# A nanobody against a SET domain-containing protein

The target is a SET domain-containing protein from Bacteroidota.

Target sequence: MLSLPHLYVAPSDLGGRGVFTARSIPPETIIELAPVILLSAEDRVIIHETHLHDYYFQWDGNRAAIALGLGSIYNHANQANAAFKLDYEFKQIRFAAVCEISAGSEITVDYRLGAPDMKLWFTDES

Starting nanobody, numbered sequentially along the chain: QVQLQESGGGLVQPGGSLRLSCAASGTISNIDVAGWYRQAPGKERELVASIGLRPGTLYAESVEGRFTISRDNVKNTLYLQMNSLKPEDTAMYYCRDYRSNSWGQGTQVTVSS

Every structure and every change in binding described here is a prediction, not a measurement.

## Step 1: Asp32Lys/Pro55Gly

Asp32Lys in CDR1 with Pro55Gly in CDR2 ranks far lower than the starting nanobody, which remains the parent sequence. Asp32 forms a salt bridge with target Arg112, while Pro55 rests against target Tyr56 and hydrogen-bonds through its backbone to target Arg44. The variant cannot be placed reliably. Lysine may repel Arg112 and glycine may loosen the loop, but the two effects are not separated.

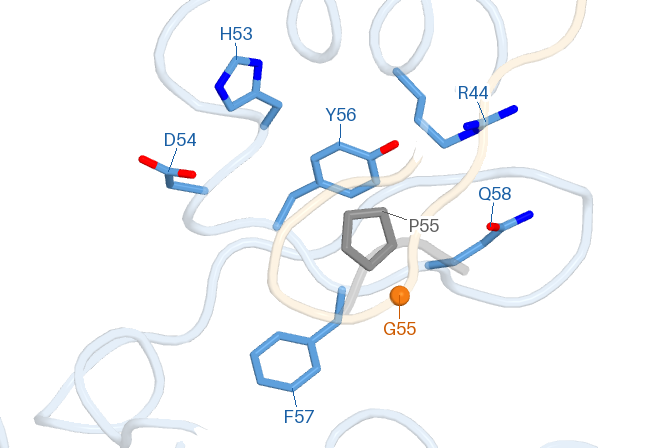
Pro55Gly, with the old residue in gray, the new in orange, and target residues including Arg44 and Tyr56 in blue. Each close-up shows one of several predicted models, with close polar atoms joined by dashes; the text counts only contacts that most of the models share.

## Step 2: Asp32Glu/Arg54Trp

Asp32Glu/Arg54Trp ranks far lower than the parent sequence. The nanobody's Arg54, in CDR2, lies against target Tyr55, Phe57 and Tyr111 and hydrogen-bonds to the target backbone at Asp54, Ser72 and Tyr74. No dependable complex emerges for the variant. Glutamate keeps the charge that pairs with target Arg112, so suspicion falls on tryptophan, whose rigid rings are a poor copy of a slender, charged chain.

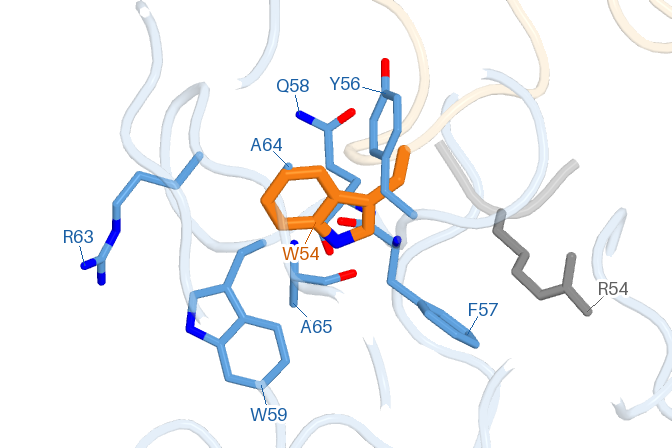
Arg54Trp overlaid on the parent's pose, near target Tyr56, Phe57, Gln58 and Trp59.

## Step 3: Arg54Gly/Tyr98Trp

With Arg54Gly/Tyr98Trp, the design ranks much lower, and its position on the target is uncertain. Glycine removes the whole side chain that meets the target's aromatic cluster. In CDR3, Tyr98 touches target His48 and His53 and hydrogen-bonds to the former, an arrangement the larger tryptophan may not reproduce. Either loss could be responsible.

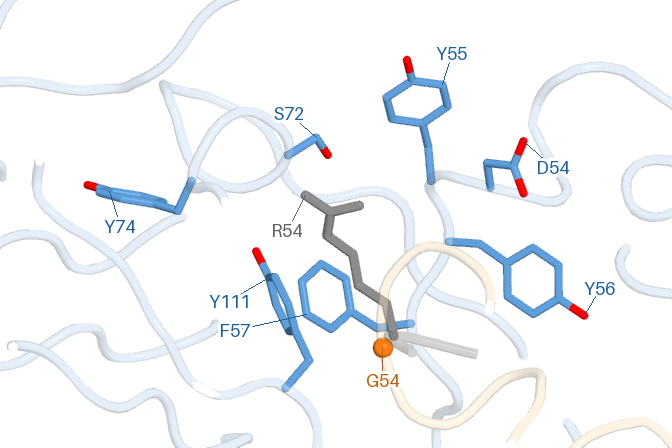
Arg54Gly among target Asp54, Tyr55, Phe57, Ser72, Tyr74 and Tyr111.

## Step 4: Arg54Asp

The single replacement Arg54Asp ranks far lower, showing that this position matters in its own right. Although the model settles on no clear binding mode, the chemistry suggests a reason. Aspartate is too short to lie along the target's aromatic rings as arginine does, and its carboxylate cannot donate hydrogen bonds to backbone carbonyls.

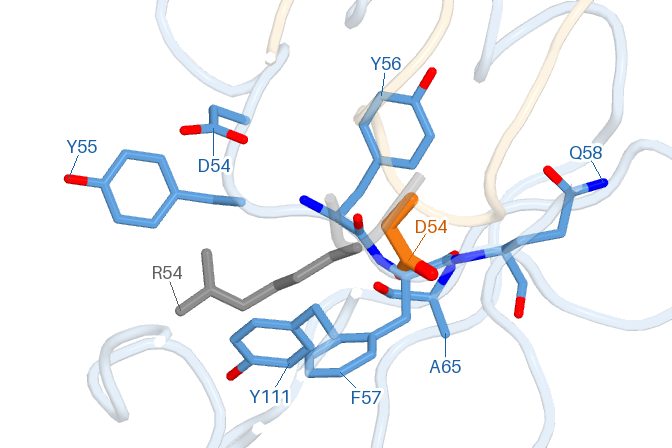
Arg54Asp superimposed on the parent's pose, with target Asp54, Tyr55, Phe57 and Tyr111.

## Step 5: Pro55Ile

Pro55Ile ranks lower than the parent sequence and is not kept. Isoleucine still contacts target Tyr56, but the backbone hydrogen bond to target Arg44 disappears, and the nanobody shifts so that its Arg54 also meets Tyr56. The branched side chain may hold the loop less suitably, at a cost that the added contact does not repay.

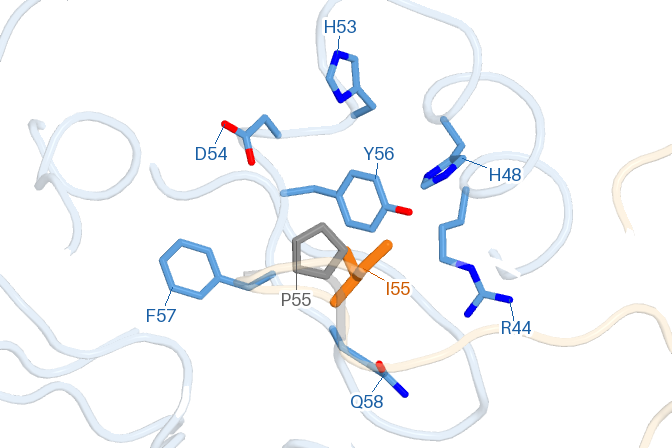
Pro55Ile beside target Arg44, Tyr56 and Gln58.

## Step 6: Leu53Phe/Leu58Phe

Two CDR2 replacements, Leu53Phe/Leu58Phe, together rank lower. In the parent sequence, Leu53 fits against target His76, Tyr111 and Arg112, and Leu58 against the helical target residues Arg44 and His48. Phenylalanine keeps both positions hydrophobic, so its size or flat shape may be the difficulty. Without a trustworthy model of the complex, neither site can be singled out.

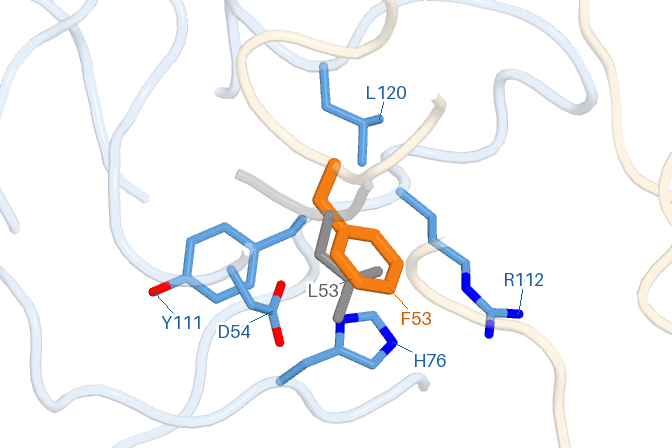
Leu53Phe laid onto the parent's pose, near target His76, Tyr111 and Arg112.

## Step 7: Tyr98Gly/Arg99Tyr

In CDR3, Tyr98Gly/Arg99Tyr ranks far lower. Glycine gives up the ring and hydroxyl that Tyr98 presents to target His48 and His53, and a neutral tyrosine cannot maintain the salt bridge from Arg99 to target Asp54. The variant has no well-defined placement, plausibly because two neighboring attachments go at once.

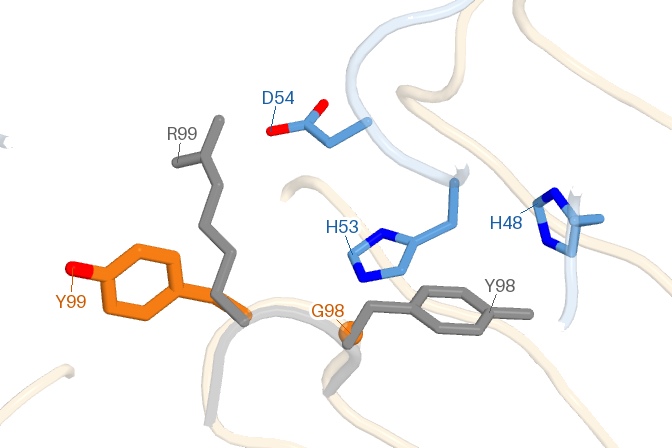
Tyr98Gly/Arg99Tyr overlaid on the parent's pose, with target His48, His53 and Asp54.

## Step 8: Leu53Phe/Arg99Ala

Leu53Phe/Arg99Ala ranks far lower than the parent sequence, with an uncertain binding mode. Alanine removes the charge that pairs with target Asp54, while phenylalanine adds bulk beside target His76 and Tyr111. The drop exceeds that of step 6, which hints at a role for the nanobody's Arg99, although neither replacement is tested alone.

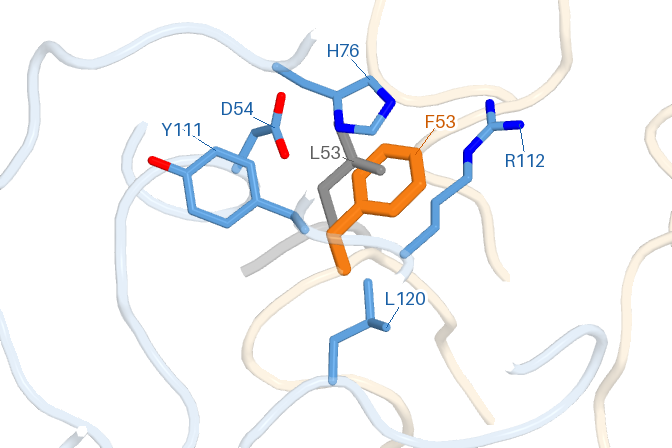
Leu53Phe superimposed on the parent's pose, among target Asp54, His76, Tyr111 and Arg112.

## Step 9: Leu53Gln

On its own, Leu53Gln ranks much lower. Glutamine is close to leucine in size but brings a polar amide to the patch formed by target His76, Tyr111 and Arg112. The complex is no longer predicted with confidence. A reasonable inference is that the patch prefers a nonpolar partner, since an amide must shed water to sit there.

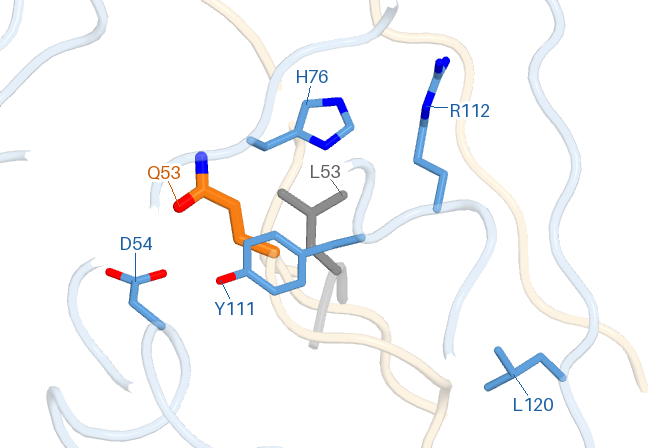
Leu53Gln next to target His76, Tyr111 and Arg112.

## Step 10: Ser50Asn/Leu58Val

The CDR2 pair Ser50Asn/Leu58Val ranks far lower. Both original residues touch target His48, with Ser50 adding a hydrogen bond and Leu58 also reaching target Arg44. Asparagine may crowd the histidine, and the shorter valine may fall short of the helix, but the modelled complex is too uncertain to tell.

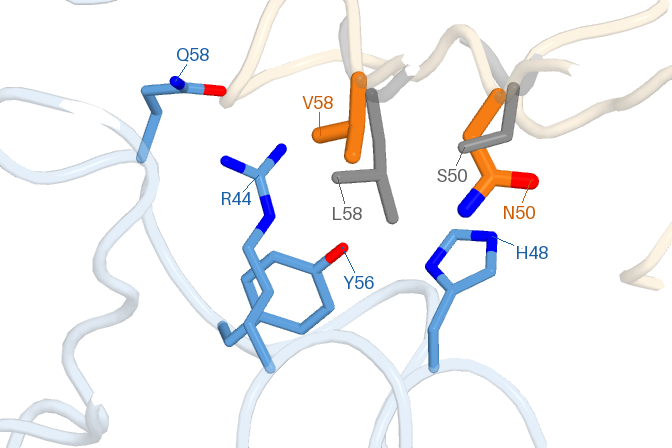
Ser50Asn/Leu58Val laid onto the parent's pose, facing target Arg44, His48 and Tyr56.

## Step 11: Arg54Val/Pro55Thr

A far lower rank follows Arg54Val/Pro55Thr, and no reliable placement is found. Valine has neither arginine's reach toward the target's aromatic cluster nor its hydrogen-bond donors. Threonine removes proline's constraint beside target Tyr56, and two consecutive β-branched residues may also reshape the loop.

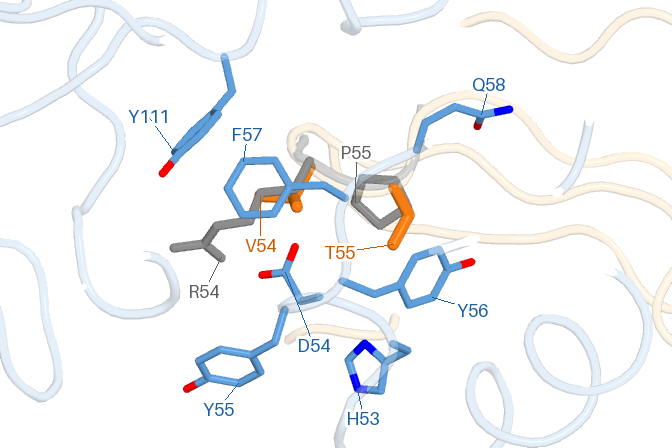
Arg54Val/Pro55Thr overlaid on the parent's pose, with target Tyr55, Tyr56, Phe57 and Tyr111.

## Step 12: Asn30Pro/Arg54Leu

Asn30Pro/Arg54Leu ranks much lower than the parent sequence. Asn30, in CDR1, has no persistent contact with the target, though proline could distort its loop. Leucine offers hydrocarbon to the target's rings but no side-chain hydrogen bond to the backbone beside them. The variant's geometry is unresolved, but the result fits a site that needs more than hydrophobic contact.

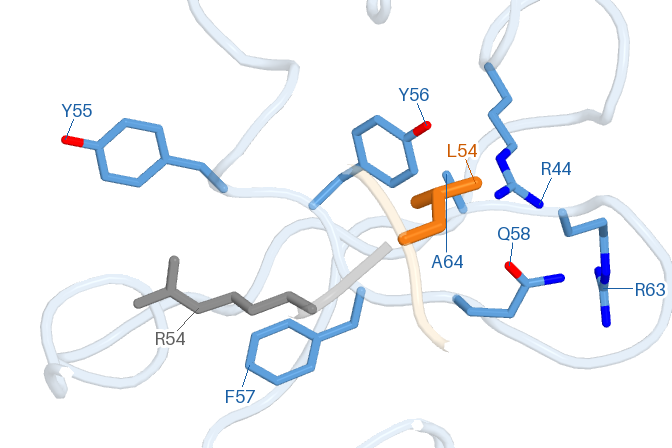
Arg54Leu superimposed on the parent's pose, near target Tyr55, Tyr56, Phe57 and Gln58.

## Step 13: Arg54Phe/Pro55His

With Arg54Phe/Pro55His the design ranks far lower, so the starting nanobody is still the parent sequence. Rings might seem natural partners for target Tyr55, Tyr56 and Phe57, yet no convincing complex results. Phenylalanine lacks arginine's charge and flexibility, and histidine may be awkward in proline's place.

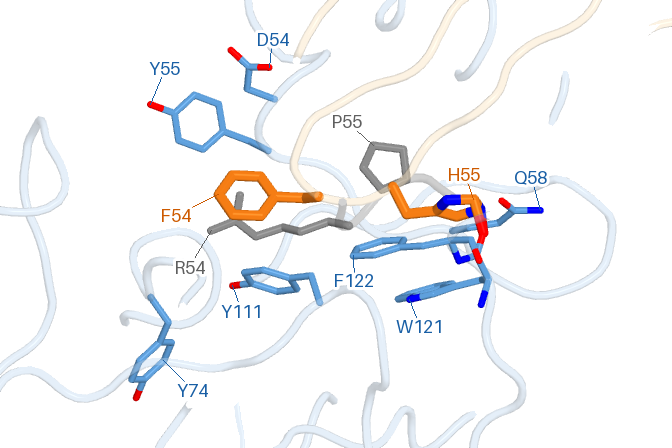
Arg54Phe/Pro55His with target Asp54, Tyr55, Tyr74 and Tyr111.

## Step 14: Arg54Lys/Ser100Gly

Arg54Lys/Ser100Gly ranks higher and becomes the parent sequence. Lys54 stays against target Tyr55, Phe57 and Tyr111. Arginine's hydrogen bonds to the target backbone are absent in this model, and a backbone-to-backbone bond with target Gln58 appears. Position 100, in CDR3, makes no lasting target contact before or after.

Of the replacements tried at nanobody position 54, only lysine preserves a long, flexible chain with a positive tip, which probably explains why it is accepted. The gain itself could come from either replacement, since glycine may alter how CDR3 sits.

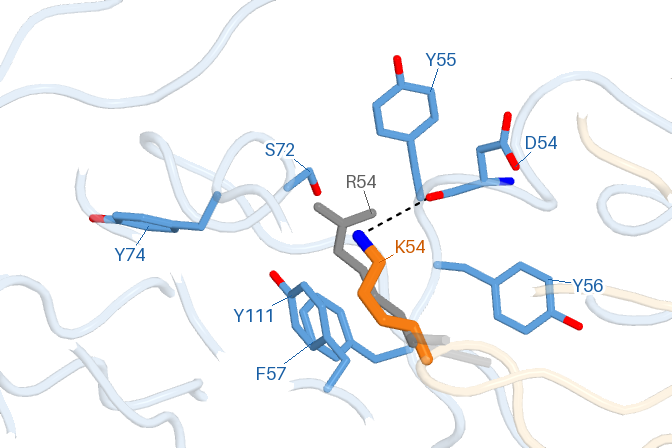
Arg54Lys among target Tyr55, Phe57, Ser72, Tyr74 and Tyr111.

## Step 15: Gly56Ser/Thr57Ile

Gly56Ser/Thr57Ile, in CDR2, ranks far lower than the new parent sequence. Where Gly56 only grazes target Arg44 and Gln58, serine hydrogen-bonds to the first and leans on the second. Ile57 keeps threonine's backbone bond to target Arg44, adds one to Gln58 and reaches target Met118.

However, the nanobody shifts. Some further contacts form, but its Ser50 loses the hydrogen bond to target His48, its Tyr37 no longer rests on target Glu49, and its Leu53 leaves target Arg112. The local gains seem to be bought by disturbing more valuable contacts.

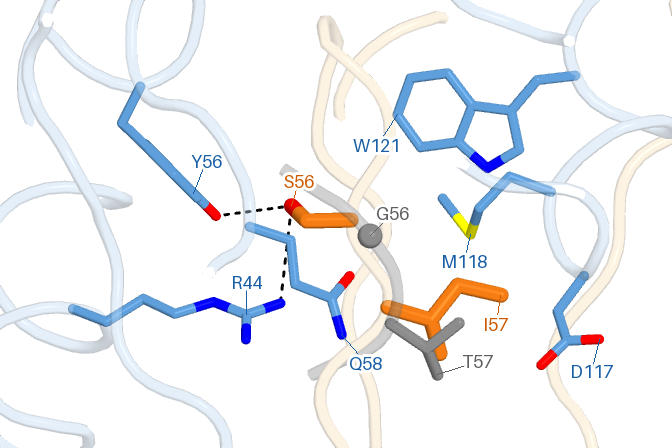
Gly56Ser/Thr57Ile beside target Arg44, Gln58 and Met118.

## Step 16: Ile28Thr/Pro55Ser

The pair Ile28Thr/Pro55Ser ranks higher and is carried forward. Ser55 keeps both the backbone hydrogen bond to target Arg44 and the contact with target Tyr56, while position 28 in CDR1 has no stable target contact in either form. The contacts therefore do not explain the gain. They do show that proline is dispensable, as serine preserves the bond that isoleucine loses in step 5.

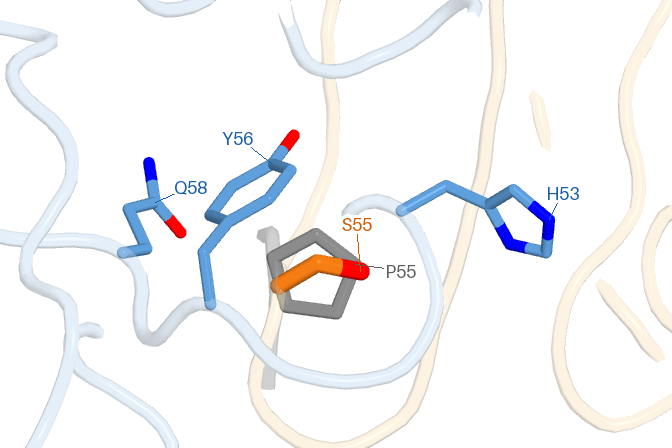
Pro55Ser near target His53, Tyr56 and Gln58.

## Step 17: Val33Asn

Val33Asn, in CDR1, ranks higher and joins the parent sequence. By this stage valine only brushes target His53 and Asp54, whereas asparagine hydrogen-bonds to that aspartate. The replacement is made alone, so the gain belongs to it, most likely because an amide donor suits an acidic neighbor better than a loosely fitted hydrocarbon does.

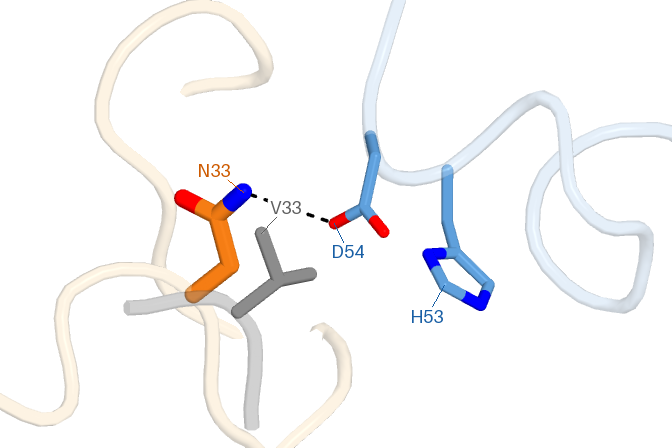
Val33Asn facing target His53 and Asp54.

## Step 18: Ser50Gln

Ser50Gln ranks far lower than the parent sequence. Like serine, glutamine touches and hydrogen-bonds to target His48, and it adds a bond to target Tyr56. Elsewhere, Lys54 gains a bond to the backbone of target Tyr55, and Arg99 a salt bridge with target Asp54.

Against this, target His48 loses its hydrogen bond with the nanobody's Tyr98 and its contact with Leu58, and Tyr37 no longer lies against target Glu49. The longer side chain apparently unsettles the group around the histidine, which may matter more than the new polar bonds.

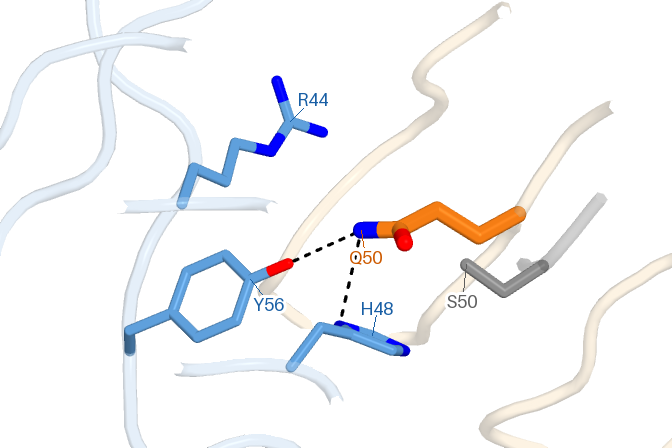
Ser50Gln with target Arg44, His48 and Tyr56.

## Step 19: Leu58Asn/Arg96Thr

Leu58Asn/Arg96Thr ranks much lower and is not kept. Asn58 trades leucine's nonpolar contact with target Arg44 and His48 for hydrogen bonds to target Arg44 and Tyr56. In CDR3, Arg96 only skims target Glu49 and His53, and threonine makes no regular contact. The framework residue Tyr37 also loses its hold on target Glu49, and Ser55 its backbone bond to target Arg44. These losses probably outweigh the new bonds, though either replacement could cause them.

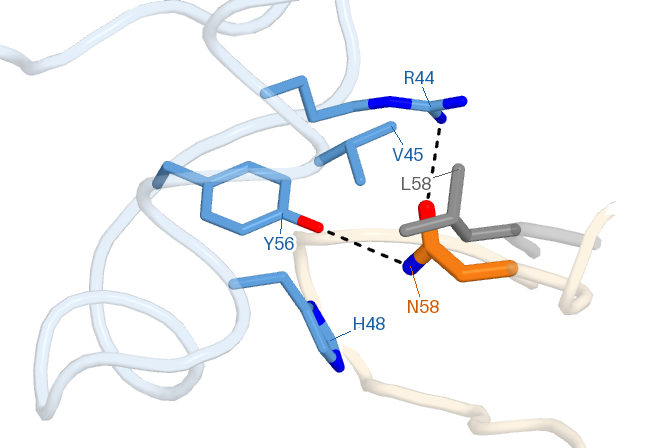
Leu58Asn beside target Arg44, Val45, His48 and Tyr56.

## What the target asks of a binder

The best design is that of step 17, carrying Ile28Thr/Val33Asn/Arg54Lys/Pro55Ser/Ser100Gly. It ranks far higher than the starting nanobody, and its interface is predicted with confidence.

Final sequence: QVQLQESGGGLVQPGGSLRLSCAASGTTSNIDNAGWYRQAPGKERELVASIGLKSGTLYAESVEGRFTISRDNVKNTLYLQMNSLKPEDTAMYYCRDYRGNSWGQGTQVTVSS

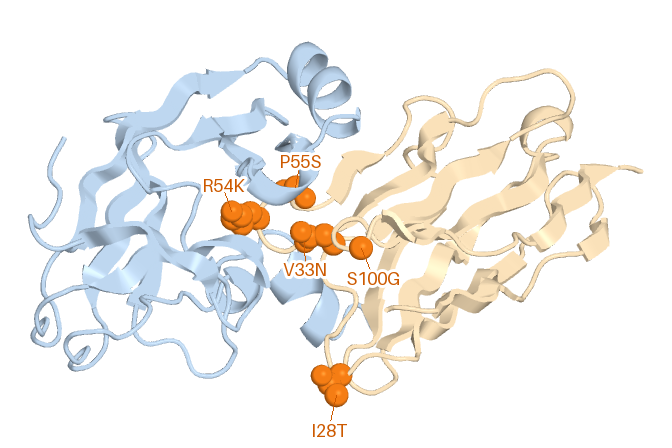
The whole final complex, with the target in pale blue, the nanobody in pale orange, and side chains that differ from the start as orange spheres.

The predictions favor an interface centered on CDR2. Nanobody position 54 does best with a long, positive side chain against target Tyr55, Phe57 and Tyr111; in the final model, lysine also bonds to the backbone of target Ser72 and Gln58. Leucine is preferred at position 53, against target His76, Tyr111 and Arg112, and apparently at 58, against target Arg44 and His48. A compact serine or proline suits position 55, whose backbone joins that of Thr57 in holding target Arg44.

Around target His48, the favored arrangement is a small Ser50 together with Leu58 and Tyr98, while Tyr37 engages the adjacent target Glu49. In CDR1, Asn33 supplies a hydrogen bond to target Asp54, and Asp32 a negative charge for target Arg112, although the nanobody's like-charged Arg71 remains close to that arginine. The initial salt bridges from Arg96 and Arg99 are absent from the final interface.

The predictions disfavor an acidic residue at nanobody position 54, and every pair of replacements that puts an uncharged one there. They also disfavor glutamine at 50 or 53 and isoleucine at 55. Extra hydrogen bonds are no guarantee of better predicted binding, since designs that gain them while disturbing the contacts with target His48 and Glu49 rank far lower.